A tyrosine at the very end of the target's chain marks one edge of this binding site, which runs along the final strand and onto a neighboring helix. The target is bacterial HypA, a hydrogenase maturation factor, and the binder is a nanobody of 120 residues.

Target sequence: MHEMSITRSIVETVEKEMDRAELTRLDKVRIRVGELTAVEPDVLRFCFETTIKGTRLEGAALDIEEVPLTGRCKDCGNSFRITAFESLCPKCKCTRIERTGGTELDIQSIEAY

Starting nanobody: EVQLVESGGGLVQPGGSLRLSCAASGFTFSDYNMAWFRQAPGKEREFVAESKADGKKKYGASVVGRFTMSRDDSKNTVYLQMNSLRAEDTAVYYCAAIGATSTSDDYDYWGQGTLVTVSS

The two are predicted to dock like this:
């Protein structure tokens, strides 16, 4: 399960960083999930809750920030949300678009004791 | 009068370490959450770390695993141990304080800042 693999990676990273910081009790981890990752937030939350049950992380919250697919026009510099039906810069109509967001899958912050 | 006084900034090589300090006065230290922010030239101010009065710590993603914040209530001081420094860590680092029970997103008190420069 894609979400379960992501969950294991998050938990391993959080535990490693907590040990380095001499923290013992996780309160919250905040992550960013880009639109292009095709990750289902509710499935990811379920995987997280299941994985941490019975561990020292039990009771911690997973806070998910969903990041939209965005781009920037290479010709005029306009930034905009990319949709399934939009292939042109809405300002200058050019097709030279640089993707600027939507592929994120990373930890934003850790709150712990 | 509230004062937050940062110290420990300076010039350091990439991969190096620095320890910042912030001495606080003028309020009951145990009632406040203490934080570090940073601002690079031409950029918006960025959250770095927070040490809450109840002992909880929060770290931003750009520094997690590299920076460690600590708090000494007996000295009214917080510290930021910065390891594995990179050029992108170059900034003015600010100490800030907010009441532990505050619901505001805006910190009440700010220090003047200490400059950290990471360069070869």
């Amino acid at each position: 399960m894609h979400e379960m693999s992501i969950t294991r990676s998050i938990v391993e990273t959080v535990e490693k960083e907590m040990d380095r910081a001499e923290l013992t009790r996780l309160d919250k981890v905040r992550i960013r999930v880009g639109e292009l990752t095709a990750v289902e937030p509710d499935v990811l939350r379920f995987c997280f809750e299941t994985t941490i049950k019975g561990t020292r992380l039990e009771g911690a919250a997973l806070d998910i920030e969903e990041v939209p697919l965005t781009g920037r026009c290479k010709d005029c510099g306009n930034s905009f949300r990319i949709t399934a039906f939009e292939s042109l810069c809405p300002k200058c109509k050019c097709t030279r678009i640089e993707r600027t967001g939507g592929t994120e899958l990373d930890i934003q912050s850790i709150e712990a004791y | 009068e509230v004062q937050l006084v940062e110290s420990g900034g300076g010039l350091v090589q990439p991969g190096g370490s620095l320890r910042l300090s912030c001495a606080a006065s003028g309020f009951t230290f145990s009632d406040y959450n203490m934080a570090w922010f940073r601002q690079a030239p031409g950029k918006e101010r960025e959250f770095v770390a927070e040490s809450k009065a109840d002992g909880k710590k929060k770290y931003g993603a750009s520094v997690v695993g590299r920076f460690t914040m600590s708090r000494d209530d007996s000295k009214n001081t917080v510290y930021l141990q910065m390891n594995s420094l990179r050029a992108e860590d170059t900034a003015v680092y600010y100490c800030a304080a907010i009441g532990a029970t505050s619901t505001s997103d805006d910190y009440d008190y700010w220090g003047q800042g200490t400059l950290v420069t990471v360069s070869s």

Every structure and outcome here is a computer prediction, and none has been measured. Residues are numbered sequentially along each chain, without an antibody numbering scheme.

At the start, the nanobody's CDR2 and the framework after it lie along the target's final strand. Binder Lys57, Tyr59 and Ala61 form backbone hydrogen bonds with target Ala112, Ile110 and Gln108, while binder Val64, Gly65 and Thr68 meet the helix. Each step edits the nanobody and is compared with the parent sequence, the best design up to that point.

What happens with Lys58→Tyr and Tyr59→Phe in CDR2? Lys58 rests against target Ser109 and forms a salt bridge with Glu111, and Tyr59 pairs its backbone with Ile110. Predicted binding is reduced, and both edits are dropped. The model cannot place the variant reliably. Losing the positive charge beside Glu111 is a plausible cause, but the missing hydroxyl at 59 could also matter.

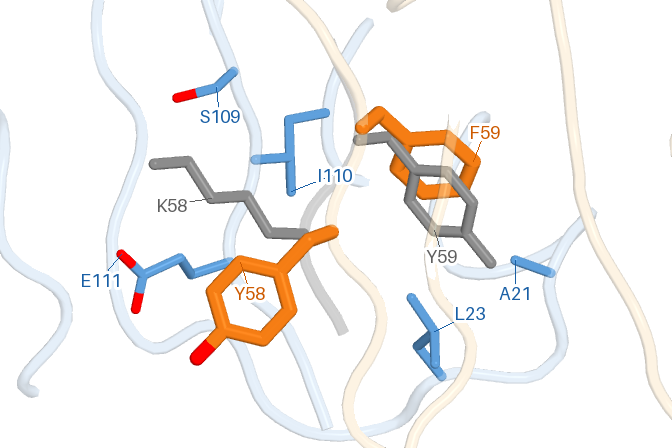
Lys58→Tyr and Tyr59→Phe near target Leu23, Ser109, Ile110 and Glu111, with old side chains in gray, new ones in orange and target residues in blue. These views use one predicted model apiece and draw its polar contacts as dashes; some don't hold up in repeat predictions, and the text doesn't count them.

How does the nanobody respond to Lys52→Phe in CDR2 with Gly99→Pro in CDR3? Lys52 only grazes target Glu111, and Gly99 has no lasting contact with the target. Predicted binding is greatly improved, and this variant becomes the parent sequence. Phe52 and Pro99 touch no more than their predecessors did. Elsewhere, binder Asp54 gains a hydrogen bond to target Tyr113 and Tyr59 settles against Leu23, while Gly65 loses its bonds to Glu17 and Arg20. The benefit may be indirect, through loop shape or stiffness, and neither edit can be credited alone.

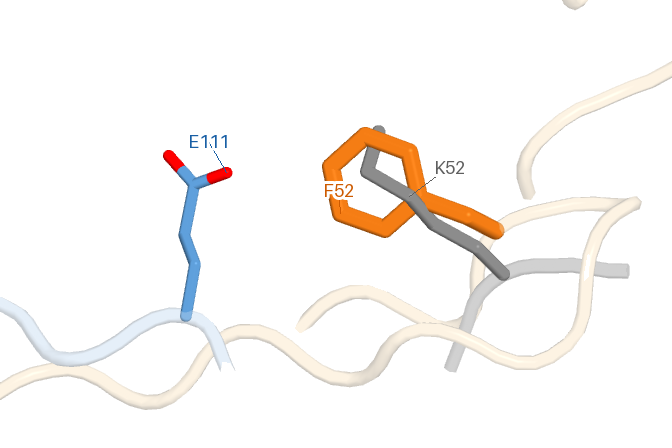
Lys52→Phe beside target Glu111.

What comes of Asp54→Phe with Tyr59→Val? Asp54 hydrogen-bonds to target Tyr113, and Tyr59 now contacts Leu23 as well as Ile110. The pair is predicted to be highly deleterious and is discarded. Phe54 merely brushes Tyr113, and Val59 keeps the backbone bond but misses Leu23. Binder Ala61 and Val64 also lose touch with target Ile107 and Ile110, respectively. The interface seems to loosen, though either edit could be responsible.

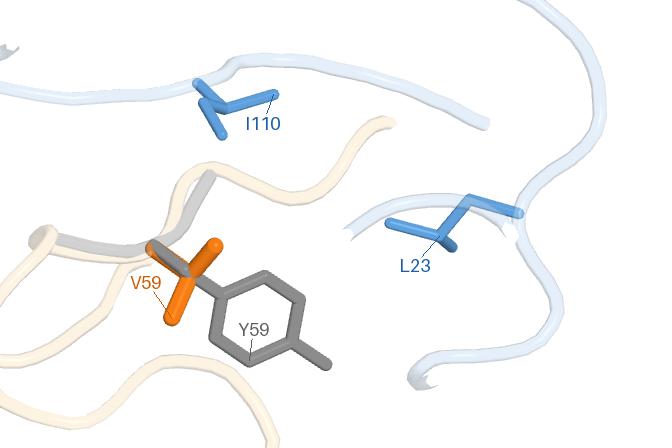
Tyr59→Val with target Leu23 and Ile110.

What does Lys58→Arg do? This lysine lies across target Ser109 and Glu111, forming a salt bridge with the latter. Predicted binding is essentially unchanged, so the parent sequence keeps lysine. Arg58 touches both residues without the salt bridge and reaches the like-charged target Arg30, while binder Lys57 slips off Leu23. Another long, positive side chain apparently serves about as well.

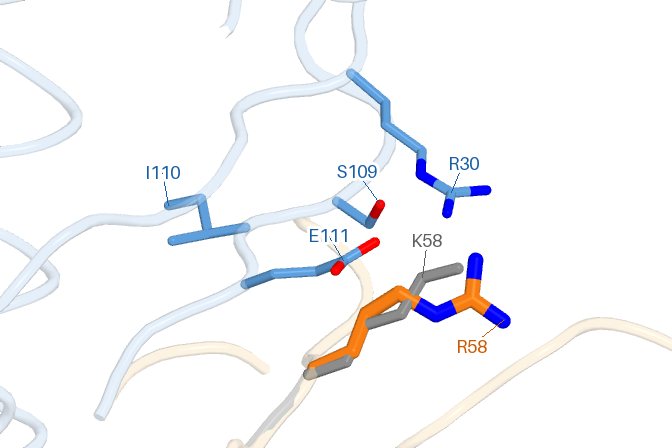
Lys58→Arg among target Arg30, Ser109, Ile110 and Glu111.

How do Lys56→Ser and Tyr59→Asp fare together? Lys56 forms salt bridges with target Asp27 and Glu111 and lies against Ala112 and Tyr113, while Tyr59 meets Leu23 and Ile110. The combination is predicted to be severely damaging and is not kept. No dependable binding arrangement emerges. Serine cannot bridge the two acidic residues, which is a likely cost, but the effect of Asp59 cannot be separated from it.

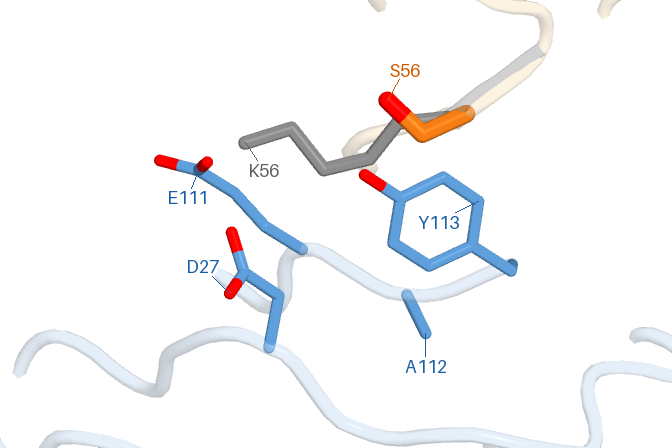
Lys56→Ser overlaid on the parent pose, with target Asp27, Glu111, Ala112 and Tyr113.

What follows from Gly55→Asn with Tyr59→Ser? Gly55, in CDR2, skims target Tyr113, and Tyr59 has its contacts with Leu23 and Ile110. These edits are predicted to be neutral, and the parent sequence stands. Asn55 lightly touches Ala112 and Tyr113, and Ser59 retains only the backbone bond. Binder Ala61 leaves target Ile107, but Gly65 gains a hydrogen bond to Glu17, and Phe67 and Thr68 bond to Arg20. These gains on the helix may offset the lost packing.

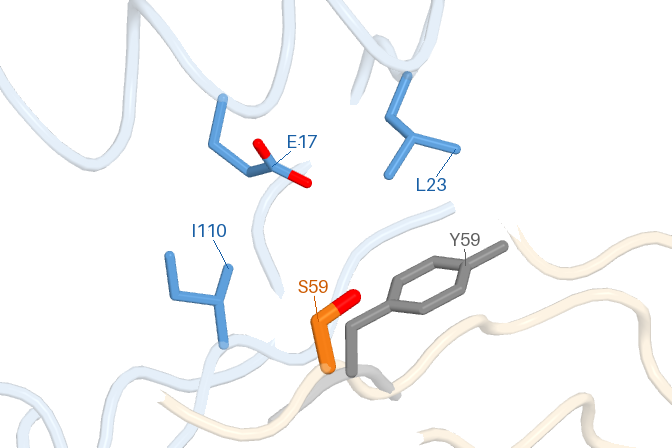
Tyr59→Ser with target Glu17, Leu23 and Ile110.

And Tyr59→His on its own? The tyrosine leans on target Leu23 and pairs with the Ile110 backbone. Predicted binding is sharply reduced, so tyrosine stays. His59 preserves the backbone bond and gives up Leu23. The serine variant loses that contact too, so it is an incomplete explanation, although histidine brings no new bonds to the helix in exchange.

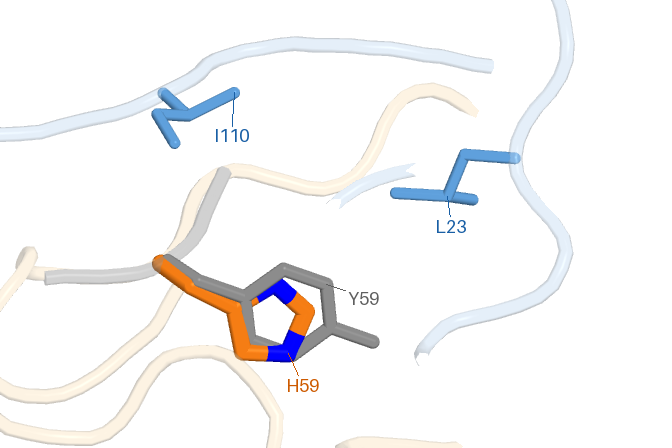
Tyr59→His beside target Leu23 and Ile110.

What is the effect of Tyr59→Glu? Again the edit replaces the ring that touches target Leu23, at the position paired with Ile110. It is predicted to be advantageous, and Glu59 enters the parent sequence. The glutamate keeps the backbone bond and lies against target Glu17 despite their like charges. Binder Gly65 bonds to Glu17, Phe67 and Thr68 bond to Arg20, and Ala61 leaves Ile107. The serine variant makes the same bonds without a net gain, so glutamate probably adds something more, perhaps attraction to the nearby target Arg20.

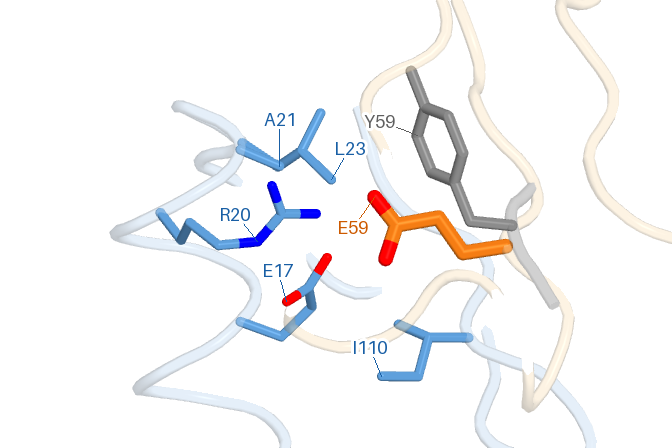
Tyr59→Glu among target Glu17, Arg20, Ala21, Leu23 and Ile110.

How does Gly55→Phe turn out? The glycine makes only glancing contact with target Tyr113. The edit is predicted to be strongly deleterious and is rejected. The model finds no convincing placement for this nanobody. Since the variant with asparagine here holds up, glycine itself seems dispensable, and the trouble may be fitting a rigid, bulky ring into the loop.

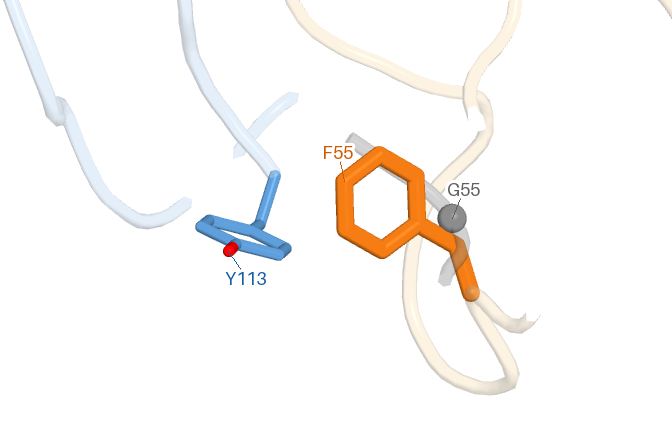
Gly55→Phe overlaid on the parent pose, near target Tyr113.

What about Lys57→Arg? This CDR2 lysine rests on target Leu23 and pairs its backbone with Ala112. The swap is predicted to be tolerated, with no clear gain, and lysine remains. Arg57 keeps both contacts and adds a hydrogen bond to the backbone of target Ala21. Either long side chain can evidently cover Leu23, and the extra bond seems to be worth little.

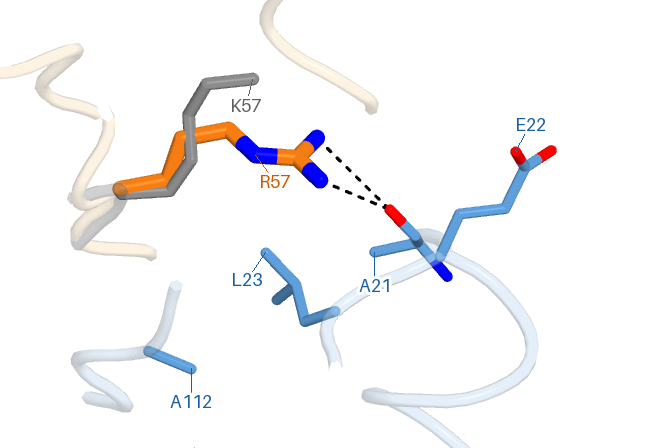
Lys57→Arg with target Ala21, Glu22, Leu23 and Ala112.

Where does Gly55→Lys lead? Gly55 still sits at the fringe of the site, just reaching target Tyr113. Predicted binding is about the same, and the edit is not adopted. Lys55 also scarcely touches Tyr113. A flexible, polar side chain can probably turn toward solvent in a way that phenylalanine cannot.

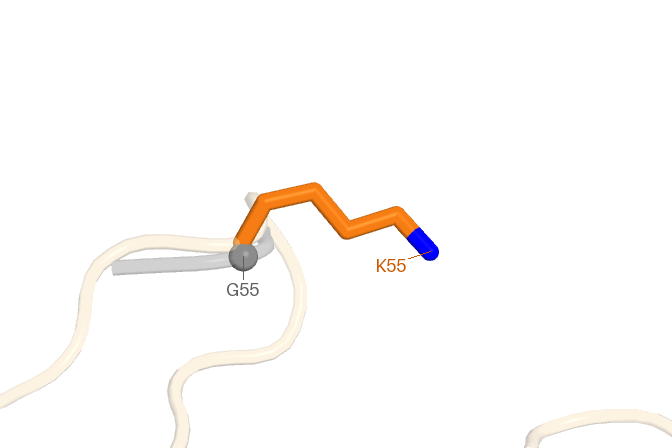
Gly55→Lys, with no target residue close enough to be drawn.

What results from Asp54→Tyr with Glu59→His? Asp54 supplies the hydrogen bond to target Tyr113, and Glu59 contacts Glu17 and the Ile110 backbone. Predicted binding is greatly reduced, and neither edit is retained. The variant has no trustworthy modelled pose. Histidine at 59 is already costly alone, so this step says little about tyrosine at 54.

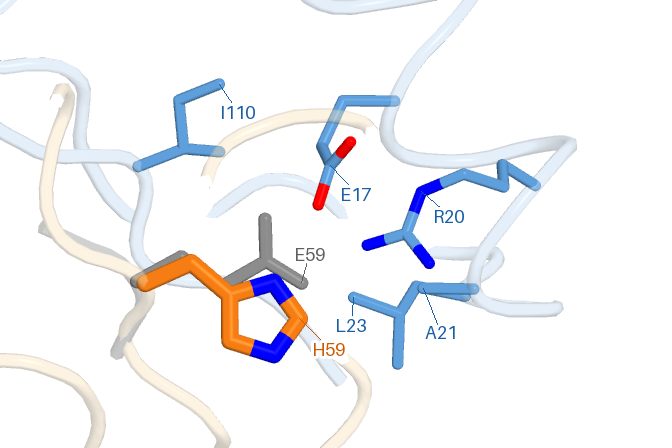
Glu59→His near target Glu17, Arg20, Leu23 and Ile110.

What does Asp54→Thr change? The aspartate's contact is its hydrogen bond with target Tyr113. The edit is predicted to be neutral, leaving the parent sequence as it is. Thr54 loses the bond and only brushes the tyrosine. That bond therefore appears dispensable, at least when a small polar residue fills the position.

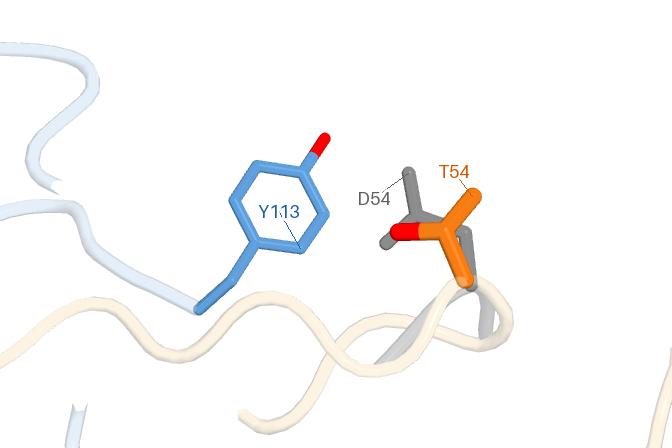
Asp54→Thr beside target Tyr113.

How does Lys56→Arg play out? The lysine forms salt bridges with target Asp27 and Glu111 and lies against Tyr113. This edit is predicted to be very damaging, and lysine is kept. The model no longer settles on a reliable complex. Because the charge is preserved, shape is the likely issue: arginine's broad, flat tip may not fit where lysine's compact amino group meets both acids.

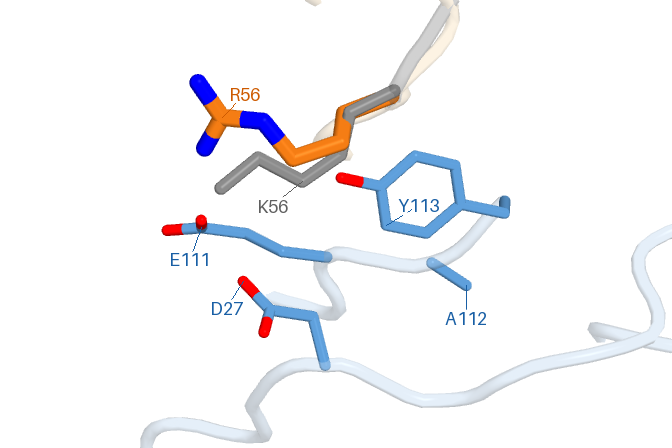
Lys56→Arg among target Asp27, Glu111, Ala112 and Tyr113.

What happens with Thr103→Glu in the nanobody's CDR3? The threonine makes no consistent contact with the target. Predicted binding is effectively unchanged, and the edit is left behind. Glu103 makes no consistent contact either, so the added charge presumably lies too far from the interface to matter.

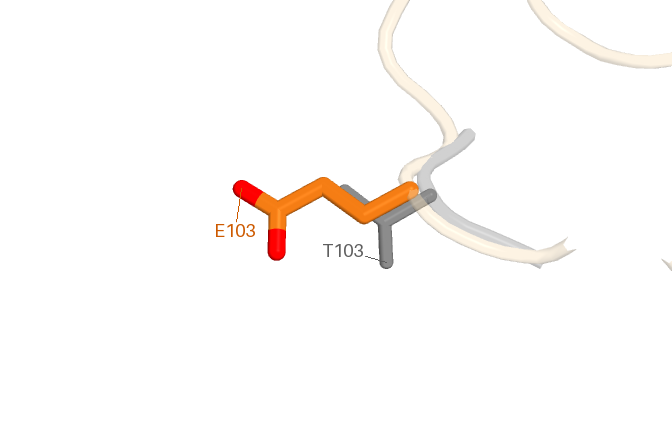
Thr103→Glu, with no target residue within drawing range.

How do Asp54→Glu and Gly55→Phe behave as a pair? Asp54 bonds to target Tyr113, which Gly55 only skims. Together they are predicted to be highly deleterious, and both are set aside. Once more the pose is uncertain. Phe55 alone is enough to produce such a result, so Glu54 cannot be judged, except that it offers no rescue.

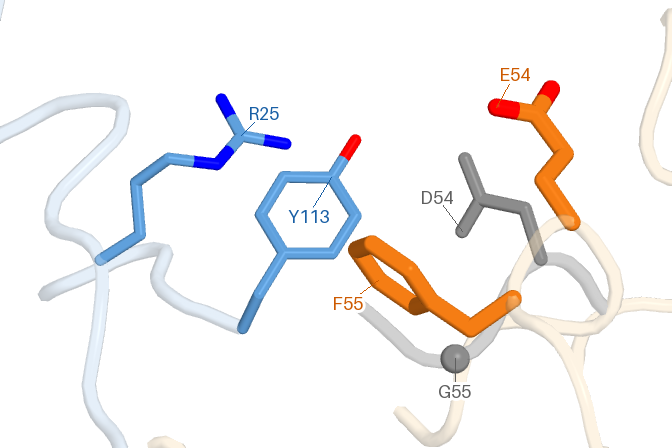
Asp54→Glu and Gly55→Phe overlaid on the parent pose, with target Arg25 and Tyr113.

What comes of Glu59→Leu? The glutamate lies against target Glu17 and pairs with the Ile110 backbone. Predicted binding is reduced, so glutamate stays. Leu59 keeps the backbone bond but no longer touches Glu17, and binder Phe67 and Thr68 lose their hydrogen bonds to target Arg20. A nonpolar side chain seems less able to support this polar part of the interface.

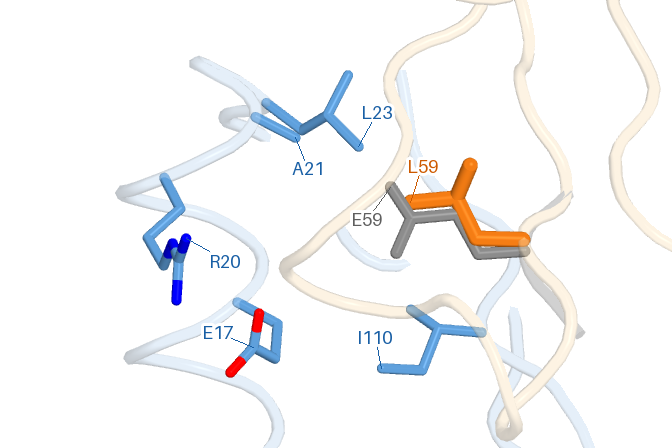
Glu59→Leu with target Glu17, Arg20, Leu23 and Ile110.

What is the effect of Lys58→Ser? In the current parent sequence, Lys58 lies over target Ser109 and Glu111, though without its earlier salt bridge. The edit is predicted to be severely damaging and is dropped. No credible pose is found. With arginine tolerated here, the position probably needs reach across the strand, positive charge or both.

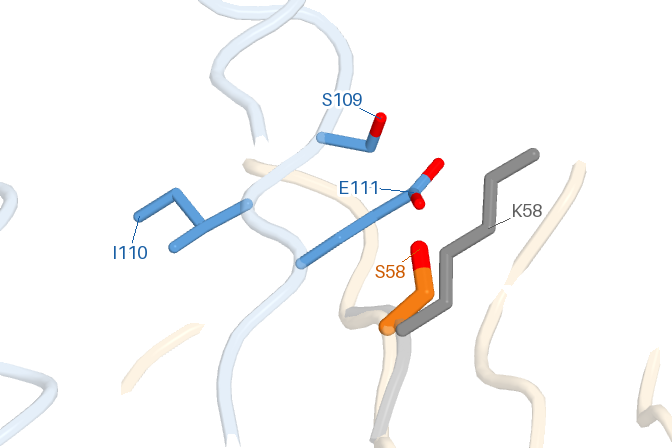
Lys58→Ser beside target Ser109, Ile110 and Glu111.

And Glu59→Arg? Glu59 sits against the like-charged target Glu17 while bonding to the Ile110 backbone. Predicted binding is sharply reduced, and the parent sequence keeps glutamate. Arg59 holds the backbone bond and forms a salt bridge with Glu17, and binder Ala61 regains target Ile107. However, the new charge also comes close to target Arg20. That repulsion may outweigh the salt bridge, which would fit the preference for glutamate.

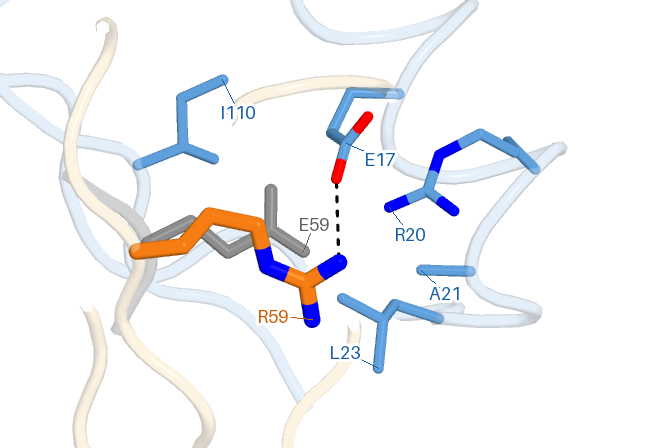
Glu59→Arg among target Glu17, Arg20, Ala21, Leu23 and Ile110.

The best design overall carries Lys52→Phe, Gly99→Pro and Tyr59→Glu. Its predicted binding is greatly improved over the start, and the modelled interface is moderately confident.

Final nanobody: EVQLVESGGGLVQPGGSLRLSCAASGFTFSDYNMAWFRQAPGKEREFVAESFADGKKKEGASVVGRFTMSRDDSKNTVYLQMNSLRAEDTAVYYCAAIPATSTSDDYDYWGQGTLVTVSS

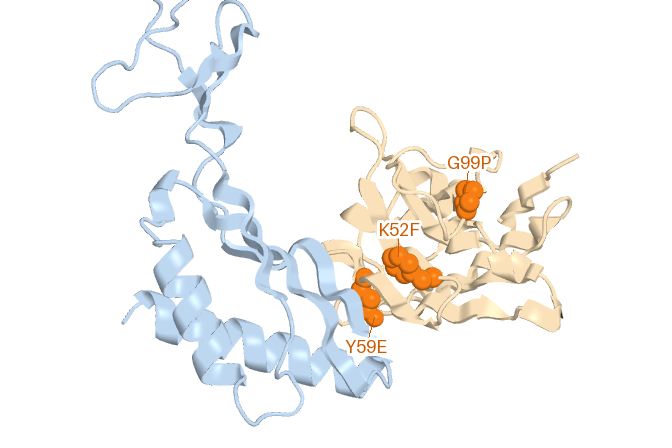
The whole final complex, with the target in pale blue, the binder in pale orange and side chains that differ from the start as orange spheres.

The predictions favor a binder that pairs its backbone at positions 57, 59 and 61 with target Ala112, Ile110 and Gln108. Along that stretch, they favor lysine specifically at binder position 56, between target Asp27 and Glu111. Lysine or arginine suits both 57, against Leu23, and 58, over Ser109 and Glu111. Glutamate is the best residue tried at 59, beside the helix bearing Glu17 and Arg20, where the nanobody's unedited framework residues Val64, Gly65, Phe67 and Thr68 complete the interface. Phe52 and Pro99 are favored as a pair despite having almost no direct contact.

Binder position 54 accepts aspartate or threonine, and 55 accepts glycine or a polar side chain. The predictions argue against phenylalanine at 55, arginine at 56, serine at 58, and histidine, leucine or arginine at 59. On this target, an added hydrogen bond or salt bridge does not by itself improve predicted binding, and each side chain is best judged against all its neighbors.